# Designing a minibinder against a BrnT family toxin

The target is a BrnT family toxin from Acidobacteriota, and the sequence used may be just one domain of it.

Target sequence: MEFEWDPRKAEINFRKHRVRFEEAVEAFFDPNGVEFLYDTYSDDEIRFRLLAISSKLLLLVGYTVRQEEVFRIITARKATAFETRYYNESK

The binder is a helical miniprotein of 87 residues.

Starting design: QDFEELVKYLEEAKSPEEFLSRFREFVEKVDPESALEVVKESEKYANKIVKEVAKNLGLSISEKSLLKVAFLMSIAEKEKEVEKRLQ

Structure prediction before any mutation:
């Protein structure tokens, strides 16, 4: 798995959510992570969300997949209380 | 019924490639109304199904993540195909 992102979007995301995309990368290695399809306007690009732990924080990470193996991170934030309950019940 | 049969069939896969081909094959063989239900249930339980299959195959965390993504993409593709068959 390879990871990429736009550095400008990473800065915007950090200012808004206080989560660095480097931290979001760690979430992809949570053995209990939960992945979802996410609605999109584009027929050409499937967007995903990952609900998973990084450094003991539960994150919701928005991403796309390029060339079957490159994970492009778009957003990352801390999970809500509802998402936390969902994660804990999905184990 | 058909979903439970699919899950059993998928759990017997001997590789990630076989897992994906078994999913596509199964969805194409059942009638369109059953196929739609099977696809929707597959999406609902995708993470649980892949977790069990990854355990059976001894996949690394990264291999499991790639399989989850590939499975979800296959589910989305099949849902569109089945909806067209019903129209």
């Amino acid at each position: 798995m390879e990871f990429e992102w736009d550095p400008r979007k990473a800065e915007i995301n950090f200012r808004k959510h206080r989560v660095r995309f480097e931290e979001a990368v760690e979430a992809f290695f949570d053995p209990n992570g939960v992945e979802f399809l996410y609605d999109t306007y584009s027929d050409d690009e499937i967007r995903f969300r990952l609900l998973a732990i990084s450094s003991k924080l539960l994150l919701l990470v928005g991403y796309t997949v390029r060339q079957e193996e490159v994970f492009r991170i778009i957003t990352a934030r801390k999970a809500t209380a509802f998402e936390t309950r969902y994660y804990n019940e999905s184990k | 019924q058909d979903f439970e049969e699919l899950v059993k069939y998928l759990e017997e896969a001997k590789s990630p490639e076989e897992f994906l081909s078994r999913f596509r094959e199964f969805v194409e063989k059942v009638d369109p109304e059953s196929a739609l239900e099977v696809v929707k249930e597959s999406e609902k339980y995708a993470n649980k199904i892949v977790k069990e299959v990854a355990k059976n195959l001894g996949l690394s965390i990264s291999e499991k993540s790639l399989l989850k993504v590939a499975f979800l993409m296959s589910i989305a593709e099949k849902e569109k195909e089945v909806e067209k068959r019903l129209q």

The site on the target includes helical Phe28 and Phe29, a stretch of strand carrying Val34, Glu35 and Leu37, and further strand residues such as Phe48, Val65 and Phe71. Loops contribute Met1, Pro31, Asn32, Gly33, Thr40 and Asp43, among others. The binder faces this surface with its third and fourth helices.

All structures and binding effects described here are predicted by computation, not measured. Each candidate is made from the working design, the best so far, and compared with it.

## 1. Asn47Asp and Leu66Phe

Binder Asn47, on the third helix, rests against target Val34 and Glu35 and hydrogen-bonds to the Glu35 backbone. Leu66, on the fourth, touches target Met1, Glu69 and Phe71.

Compared with the working design, these edits produce much looser predicted binding, and both are dropped. No reliable bound arrangement emerges. Aspartate may be repelled by Glu35, or phenylalanine may be too bulky, but the two effects cannot be separated.

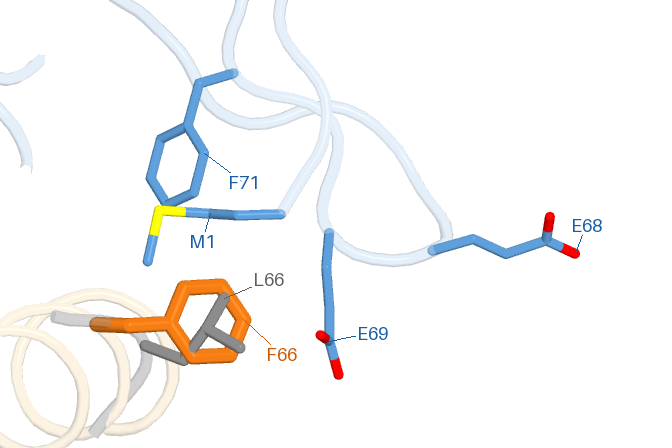
Leu66Phe near target Met1, Glu68, Glu69 and Phe71, with the old side chain gray, the new one orange and target residues blue. The close-ups each come from a single predicted structure, whose polar contacts are dashed; the text counts only contacts that most of the models share.

## 2. Glu77Arg

Binder Glu77, on the fourth helix, has no lasting contact with the target.

Once Glu77Arg is introduced, the design becomes a tighter binder in the prediction, and the edit is kept. Arginine makes no lasting contact either, and binder Ser65 loses its hydrogen bond to the backbone of target Phe28. Contacts do not explain the gain, though a more positive binder may suit this acidic site.

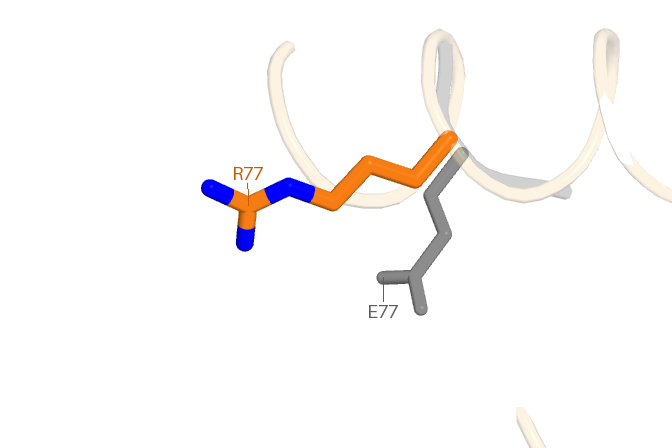
Glu77Arg, with no target residue close enough to draw.

## 3. Ser65Lys and Lys80Arg

On the binder's fourth helix, Ser65 touches target Met1, while Lys80 only grazes target Asp43.

The predicted effect is unfavorable for binding, so neither edit stays. Lys65 reaches target Met1, Phe28 and Phe71 and forms a salt bridge with Glu35. Arg80 meets target Thr40 and hydrogen-bonds to its backbone, while binder Leu66 leaves Met1. A richer set of contacts need not mean a better design.

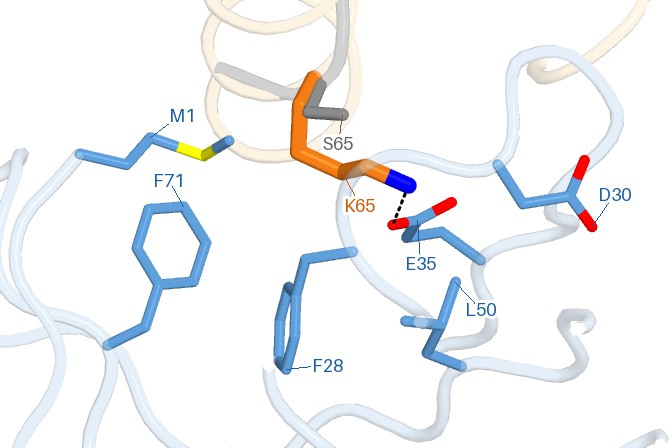
Ser65Lys among target Met1, Phe28, Asp30, Glu35, Leu50 and Phe71.

## 4. Ser65Lys

Here binder Ser65, lying against target Met1, is the only residue changed.

Against the working design, the edit produces looser predicted binding and is set aside. Lysine again touches target Met1 and Phe28 and pairs with Glu35, so this edit suffices for a loss without Arg80. Perhaps confining a long, charged side chain in these surroundings costs more than the salt bridge returns.

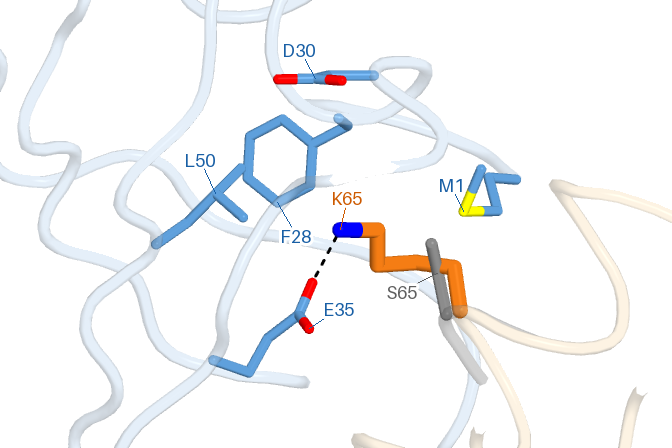
Ser65Lys beside target Met1, Phe28, Asp30, Glu35 and Leu50.

## 5. Glu79Lys and Lys80Arg

Binder Glu79, late in the fourth helix, makes no sustained target contact, and neighboring Lys80 brushes target Asp43.

With both edits in place, the design becomes a weaker predicted binder, and the pair is discarded. Lys79 stays clear of the target, Arg80 forms a salt bridge with Asp43, and binder Ala76 gains contact with target Ile46. These changes do not account for the loss.

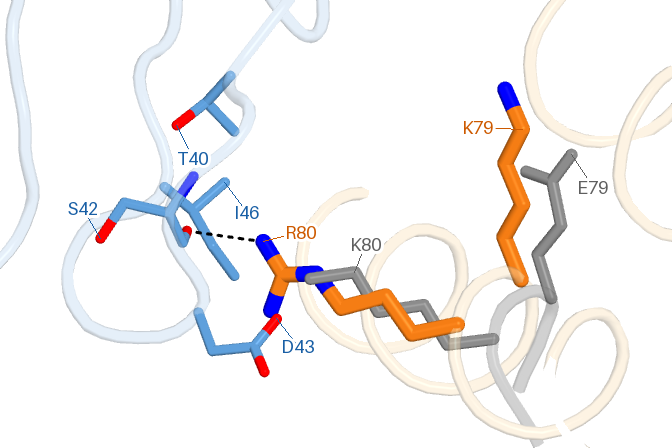
Lys80Arg and Glu79Lys with target Thr40, Ser42, Asp43 and Ile46.

## 6. Lys68Ala

Binder Lys68, in the fourth helix, hydrogen-bonds to the backbone of target Gly33 and lies along Glu35.

The computed effect is strongly unfavorable for binding, and lysine stays. The candidate has no dependable docked position. Alanine lacks the reach, the hydrogen-bond donor and the positive charge of lysine, which suggests that Lys68 anchors the helix beside the acidic Glu35.

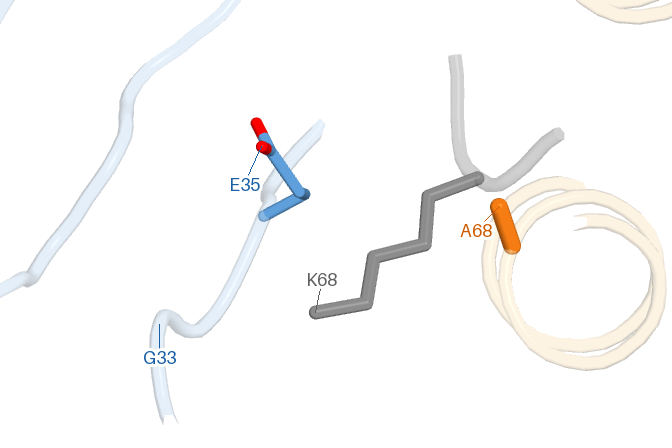
Lys68Ala, laid onto the earlier design's pose, with target Gly33 and Glu35.

## 7. Lys80Ala

Binder Lys80 has only a glancing contact with target Asp43.

Relative to the working design, Lys80Ala produces much looser predicted binding and is rejected. The model no longer places the binder with confidence. So faint a contact hardly explains so large a loss, but charge acts at a distance, and attraction to the Asp43 loop may be what matters.

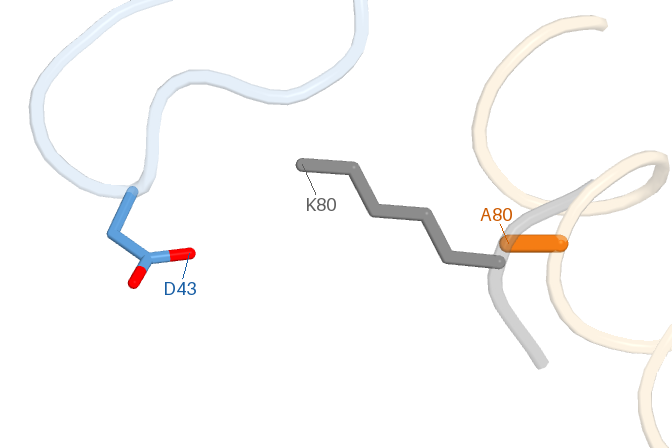
Lys80Ala near target Asp43.

## 8. Ser62Glu and Lys64Met

Early in the binder's fourth helix, Ser62 touches target Met1, and Lys64 hydrogen-bonds to the backbone of target Pro31.

Once these edits are introduced, the design becomes a tighter predicted binder, and both are carried forward. Glu62 keeps the Met1 contact and adds a hydrogen bond to its backbone, while Met64 rests on Pro31. Binder Lys51 now hydrogen-bonds to target Asn32, and Ser65 regains its bond to the Phe28 backbone. Glutamate plausibly suits the start of the target chain, and methionine the nonpolar proline ring, but neither can claim the gain alone.

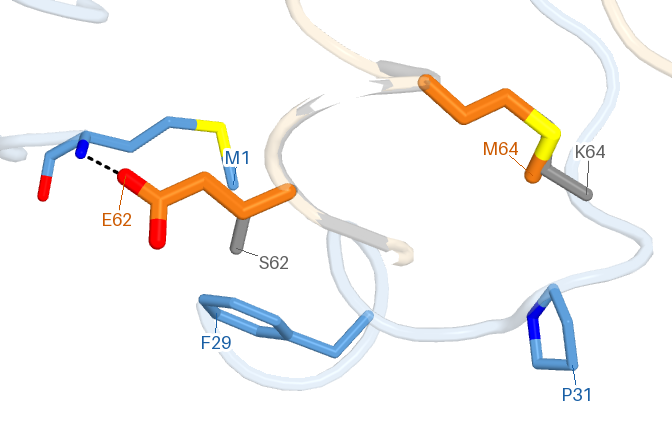
Ser62Glu and Lys64Met with target Met1, Phe29 and Pro31.

## 9. Glu79Lys

Binder Glu79, still without a lasting target contact, is now edited by itself.

The predicted effect is neutral for binding, and the working design stands. Lys79 finds no partner, and binder Lys80 loses the salt bridge it makes with target Asp43 in the working design. Added positive charge evidently does not help everywhere. This also points toward Arg80 as the cost in candidate 5, although the background has since changed.

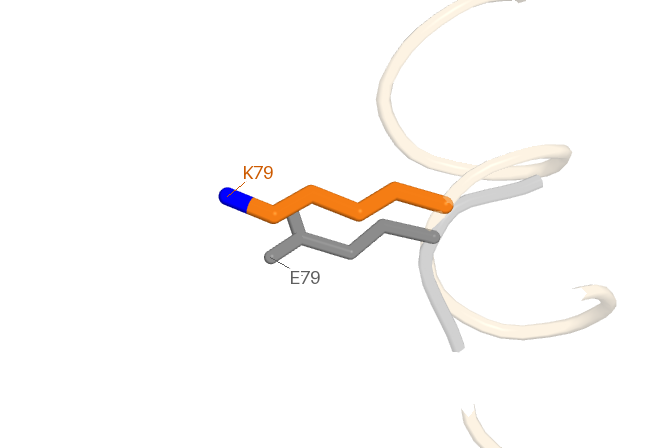
Glu79Lys, with no target residue near enough to show.

## 10. Ser65His

Binder Ser65 touches target Met1 and hydrogen-bonds to the Phe28 backbone.

Compared with the working design, Ser65His produces looser predicted binding, so serine remains. Histidine keeps those interactions, hydrogen-bonds to target Glu35 and reaches Phe71. However, binder Glu43, Ile61 and Leu66 lose touch with target Leu37, Pro31 and Met1, respectively. The ring may win its own contacts by shifting the rest of the binder.

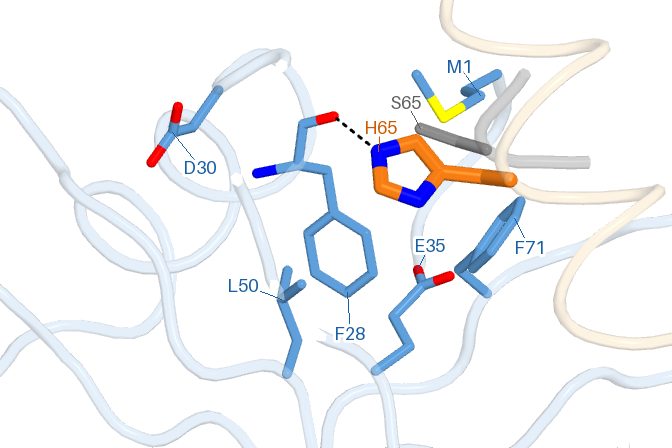
Ser65His among target Met1, Phe28, Asp30, Glu35, Leu50 and Phe71.

## 11. Ile61Pro and Glu62Gln

Binder Ile61 covers target Phe29 and Pro31, and Glu62 hydrogen-bonds to the backbone of target Met1.

With this pair introduced, the design becomes a weaker binder in the model, and neither edit is retained. Pro61 has no stable target contact, Gln62 touches Met1 without the hydrogen bond, and binder Leu66 slips off Met1. Either the lost nonpolar cover or the lost polar bond could be responsible.

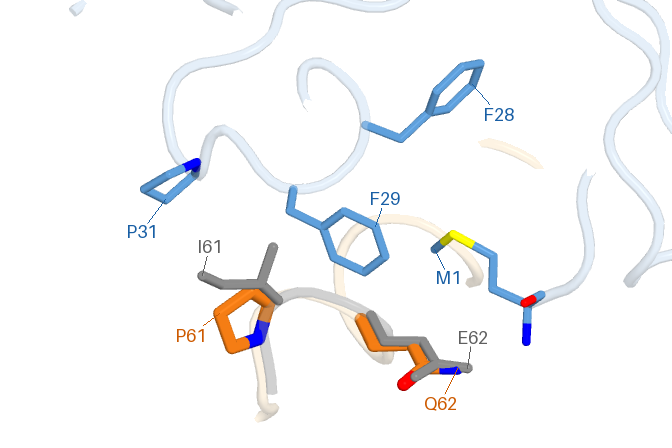
Ile61Pro and Glu62Gln with target Met1, Phe28, Phe29 and Pro31.

## 12. Glu43Lys and Lys80Glu

Binder Glu43, on the third helix, leans on target Leu37. Lys80 now pairs with target Asp43 and touches Thr40, hydrogen-bonding to its backbone.

The predicted effect is strongly unfavorable for binding, and both edits are abandoned. Lys43 scarcely reaches Leu37, and Glu80 disengages. Binder Ser65 loses its bond to target Phe28, and binder Val69 its contact with target Tyr63. Repulsion between Glu80 and Asp43 would fit the Lys80Ala result, though Lys43 may contribute.

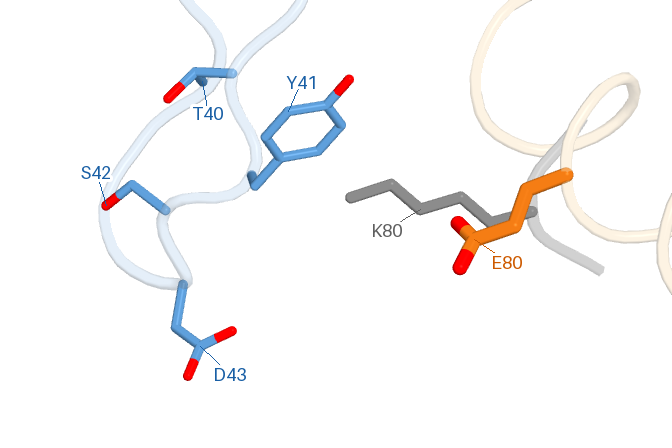
Lys80Glu near target Thr40, Tyr41, Ser42 and Asp43.

## 13. Lys51Arg and Glu62Leu

Binder Lys51, on the third helix, hydrogen-bonds to target Asn32, and Glu62 to the backbone of target Met1.

Set against the working design, these edits produce roughly equivalent predicted binding and are not adopted. Arg51 bonds to the backbones of target Asn32 and Gly33. Leu62 gives up the hydrogen bond but nestles against target Met1, Phe3, Phe28 and Phe29, while neighboring contacts rearrange. Nonpolar packing may offset the lost bond, or the two edits may cancel.

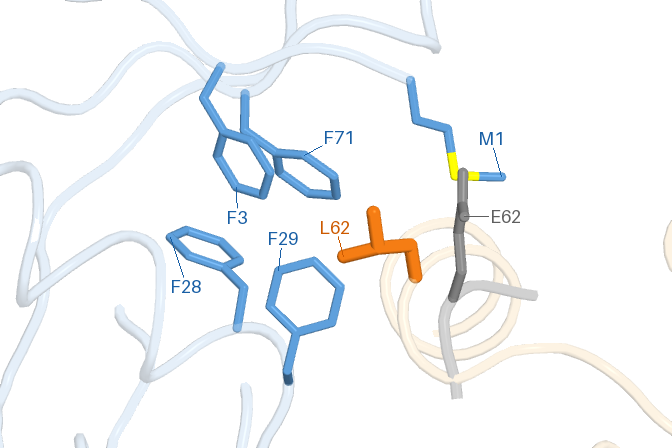
Glu62Leu with target Met1, Phe3, Phe28, Phe29 and Phe71.

## 14. Val69Ile

Binder Val69, in the fourth helix, sits against target Phe48, Tyr63, Val65 and Phe71.

Once Val69Ile is introduced, the design becomes a weaker predicted binder, and valine stays. Isoleucine touches the same residues, but binder Ala76 leaves target Leu37 and Lys80 no longer rests on target Thr40. The pocket is probably full already, so an extra carbon may lift the helix farther along.

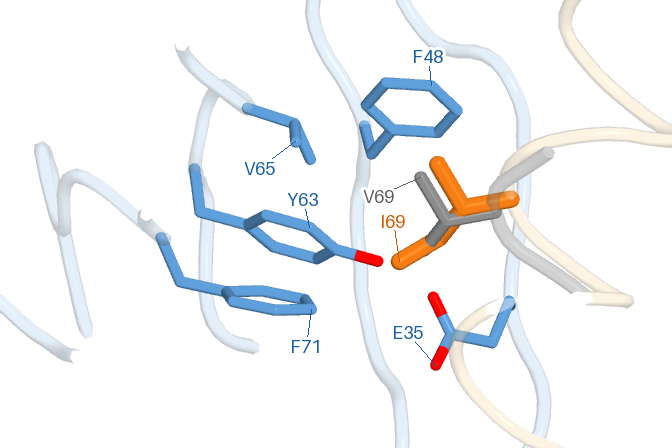
Val69Ile among target Glu35, Phe48, Tyr63, Val65 and Phe71.

## 15. Ser65Lys and Leu72Phe

Binder Ser65 touches target Met1 and bonds to the Phe28 backbone. Leu72, two turns along, lies across target Glu35, Phe36, Leu37 and Phe48.

The predicted effect is favorable for binding, and both edits enter the working design. Lys65 meets target Met1, Phe28 and Phe71 and forms a salt bridge with Glu35. Phe72 covers target Glu35, Leu37 and Phe48. Binder Val69, Ala76 and Lys80 no longer lean on target Tyr63, Leu37 and Thr40, respectively.

The aromatic ring may suit this largely nonpolar patch, or seat the helix so that Lys65, unfavorable earlier, now fits. Phe72 is never tested alone, and positions 62 and 64 have changed since candidate 4, so the credit stays with the combination.

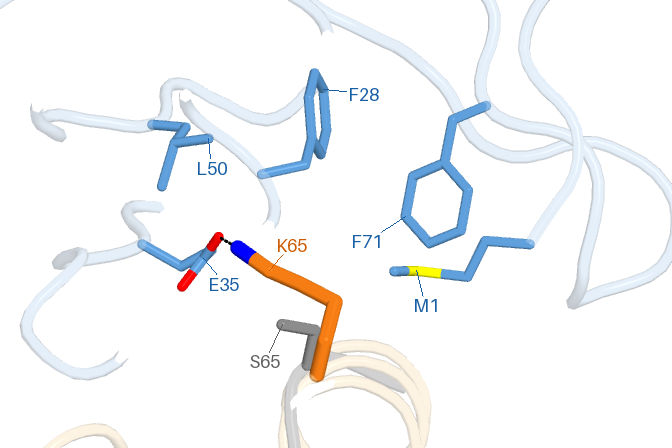
Ser65Lys with target Met1, Phe28, Glu35, Leu50 and Phe71.

## 16. Ala46Met and Lys80Arg

Binder Ala46, on the third helix, has no regular target contact, and Lys80 forms a salt bridge with target Asp43.

Compared with the working design, the pair produces much looser predicted binding and is dropped. Met46 just skims target Glu35. Arg80 keeps the salt bridge, touches target Tyr41 and bonds to the Ser42 backbone. Binder Phe72 gains target Phe36, but Leu66 loses Met1 and Val69 loses Phe48. Either larger side chain might pull the binder off its nonpolar seat.

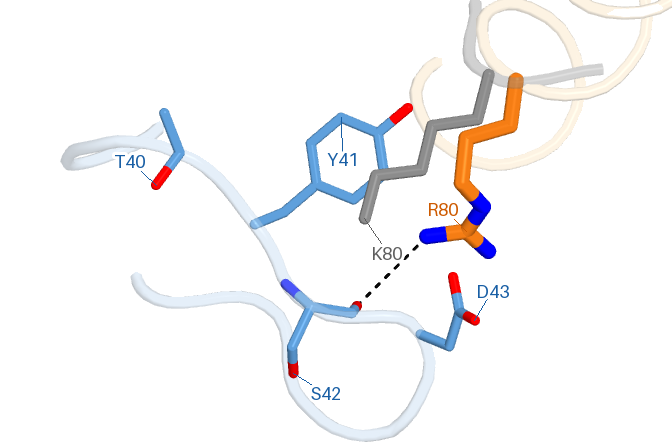
Lys80Arg beside target Thr40, Tyr41, Ser42 and Asp43.

## 17. Lys68Pro and Arg77Asn

Binder Lys68 bonds to the backbone of target Gly33 and forms a salt bridge with Glu35, while Arg77 has no lasting target contact.

With these edits introduced, the design becomes a far weaker predicted binder, and neither is kept. No trustworthy complex is obtained. Proline removes the lysine's interactions, as alanine does, and probably distorts the helix too. The share due to Asn77 is unknown.

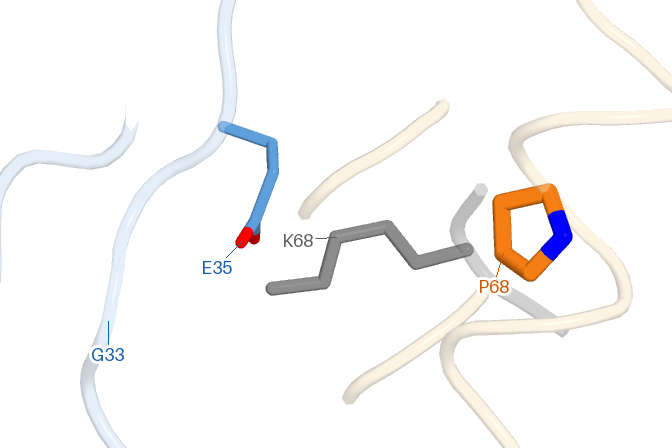
Lys68Pro, laid onto the earlier design's pose, with target Gly33 and Glu35.

## The final design

The best design overall is candidate 15, carrying Ser62Glu, Lys64Met, Ser65Lys, Leu72Phe and Glu77Arg. It is predicted to bind far better than the starting design, and its interface is modelled with confidence.

Final sequence: QDFEELVKYLEEAKSPEEFLSRFREFVEKVDPESALEVVKESEKYANKIVKEVAKNLGLSIEEMKLLKVAFFMSIARKEKEVEKRLQ

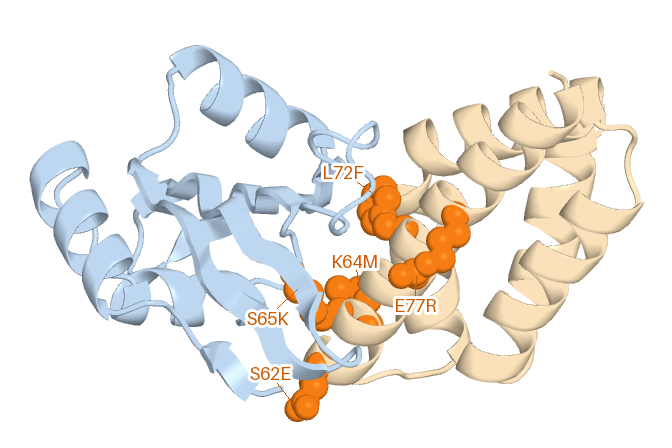
The whole final complex, with the target pale blue, the binder pale orange and side chains that differ from the start as orange spheres.

## What this target wants from a binder

The predictions favor a fourth helix with a closely fitted nonpolar face. Binder Ile61 and Met64 cover the target's Phe29 and Pro31 region, while Leu66, Val69, Phe72 and Met73 span the surface from target Met1 and Phe71 to Phe48, Leu37 and Ile46. At position 69, valine is preferred to the larger isoleucine.

Around that face, the predictions favor lysine at binder position 68, for target Gly33 and Glu35, and at position 80, for target Asp43. Arginine at 77 helps without a direct contact. Binder Asn47 and Lys51 supply hydrogen bonds to the Glu35 backbone and Asn32. Position 62 accepts glutamate against target Met1, or leucine when paired with Arg51. Lysine at 65 is favored only in the later design, together with Phe72.

The predictions argue against removing either Lys68 or Lys80, and against histidine at 65. Arginine at 80, proline at 61 or 68, and acidic replacements at 47 or 80 appear only in unfavorable pairs, so they warrant caution without being individually to blame. Above all, a larger side chain should be judged by the whole interface, since its new contacts often come with losses elsewhere.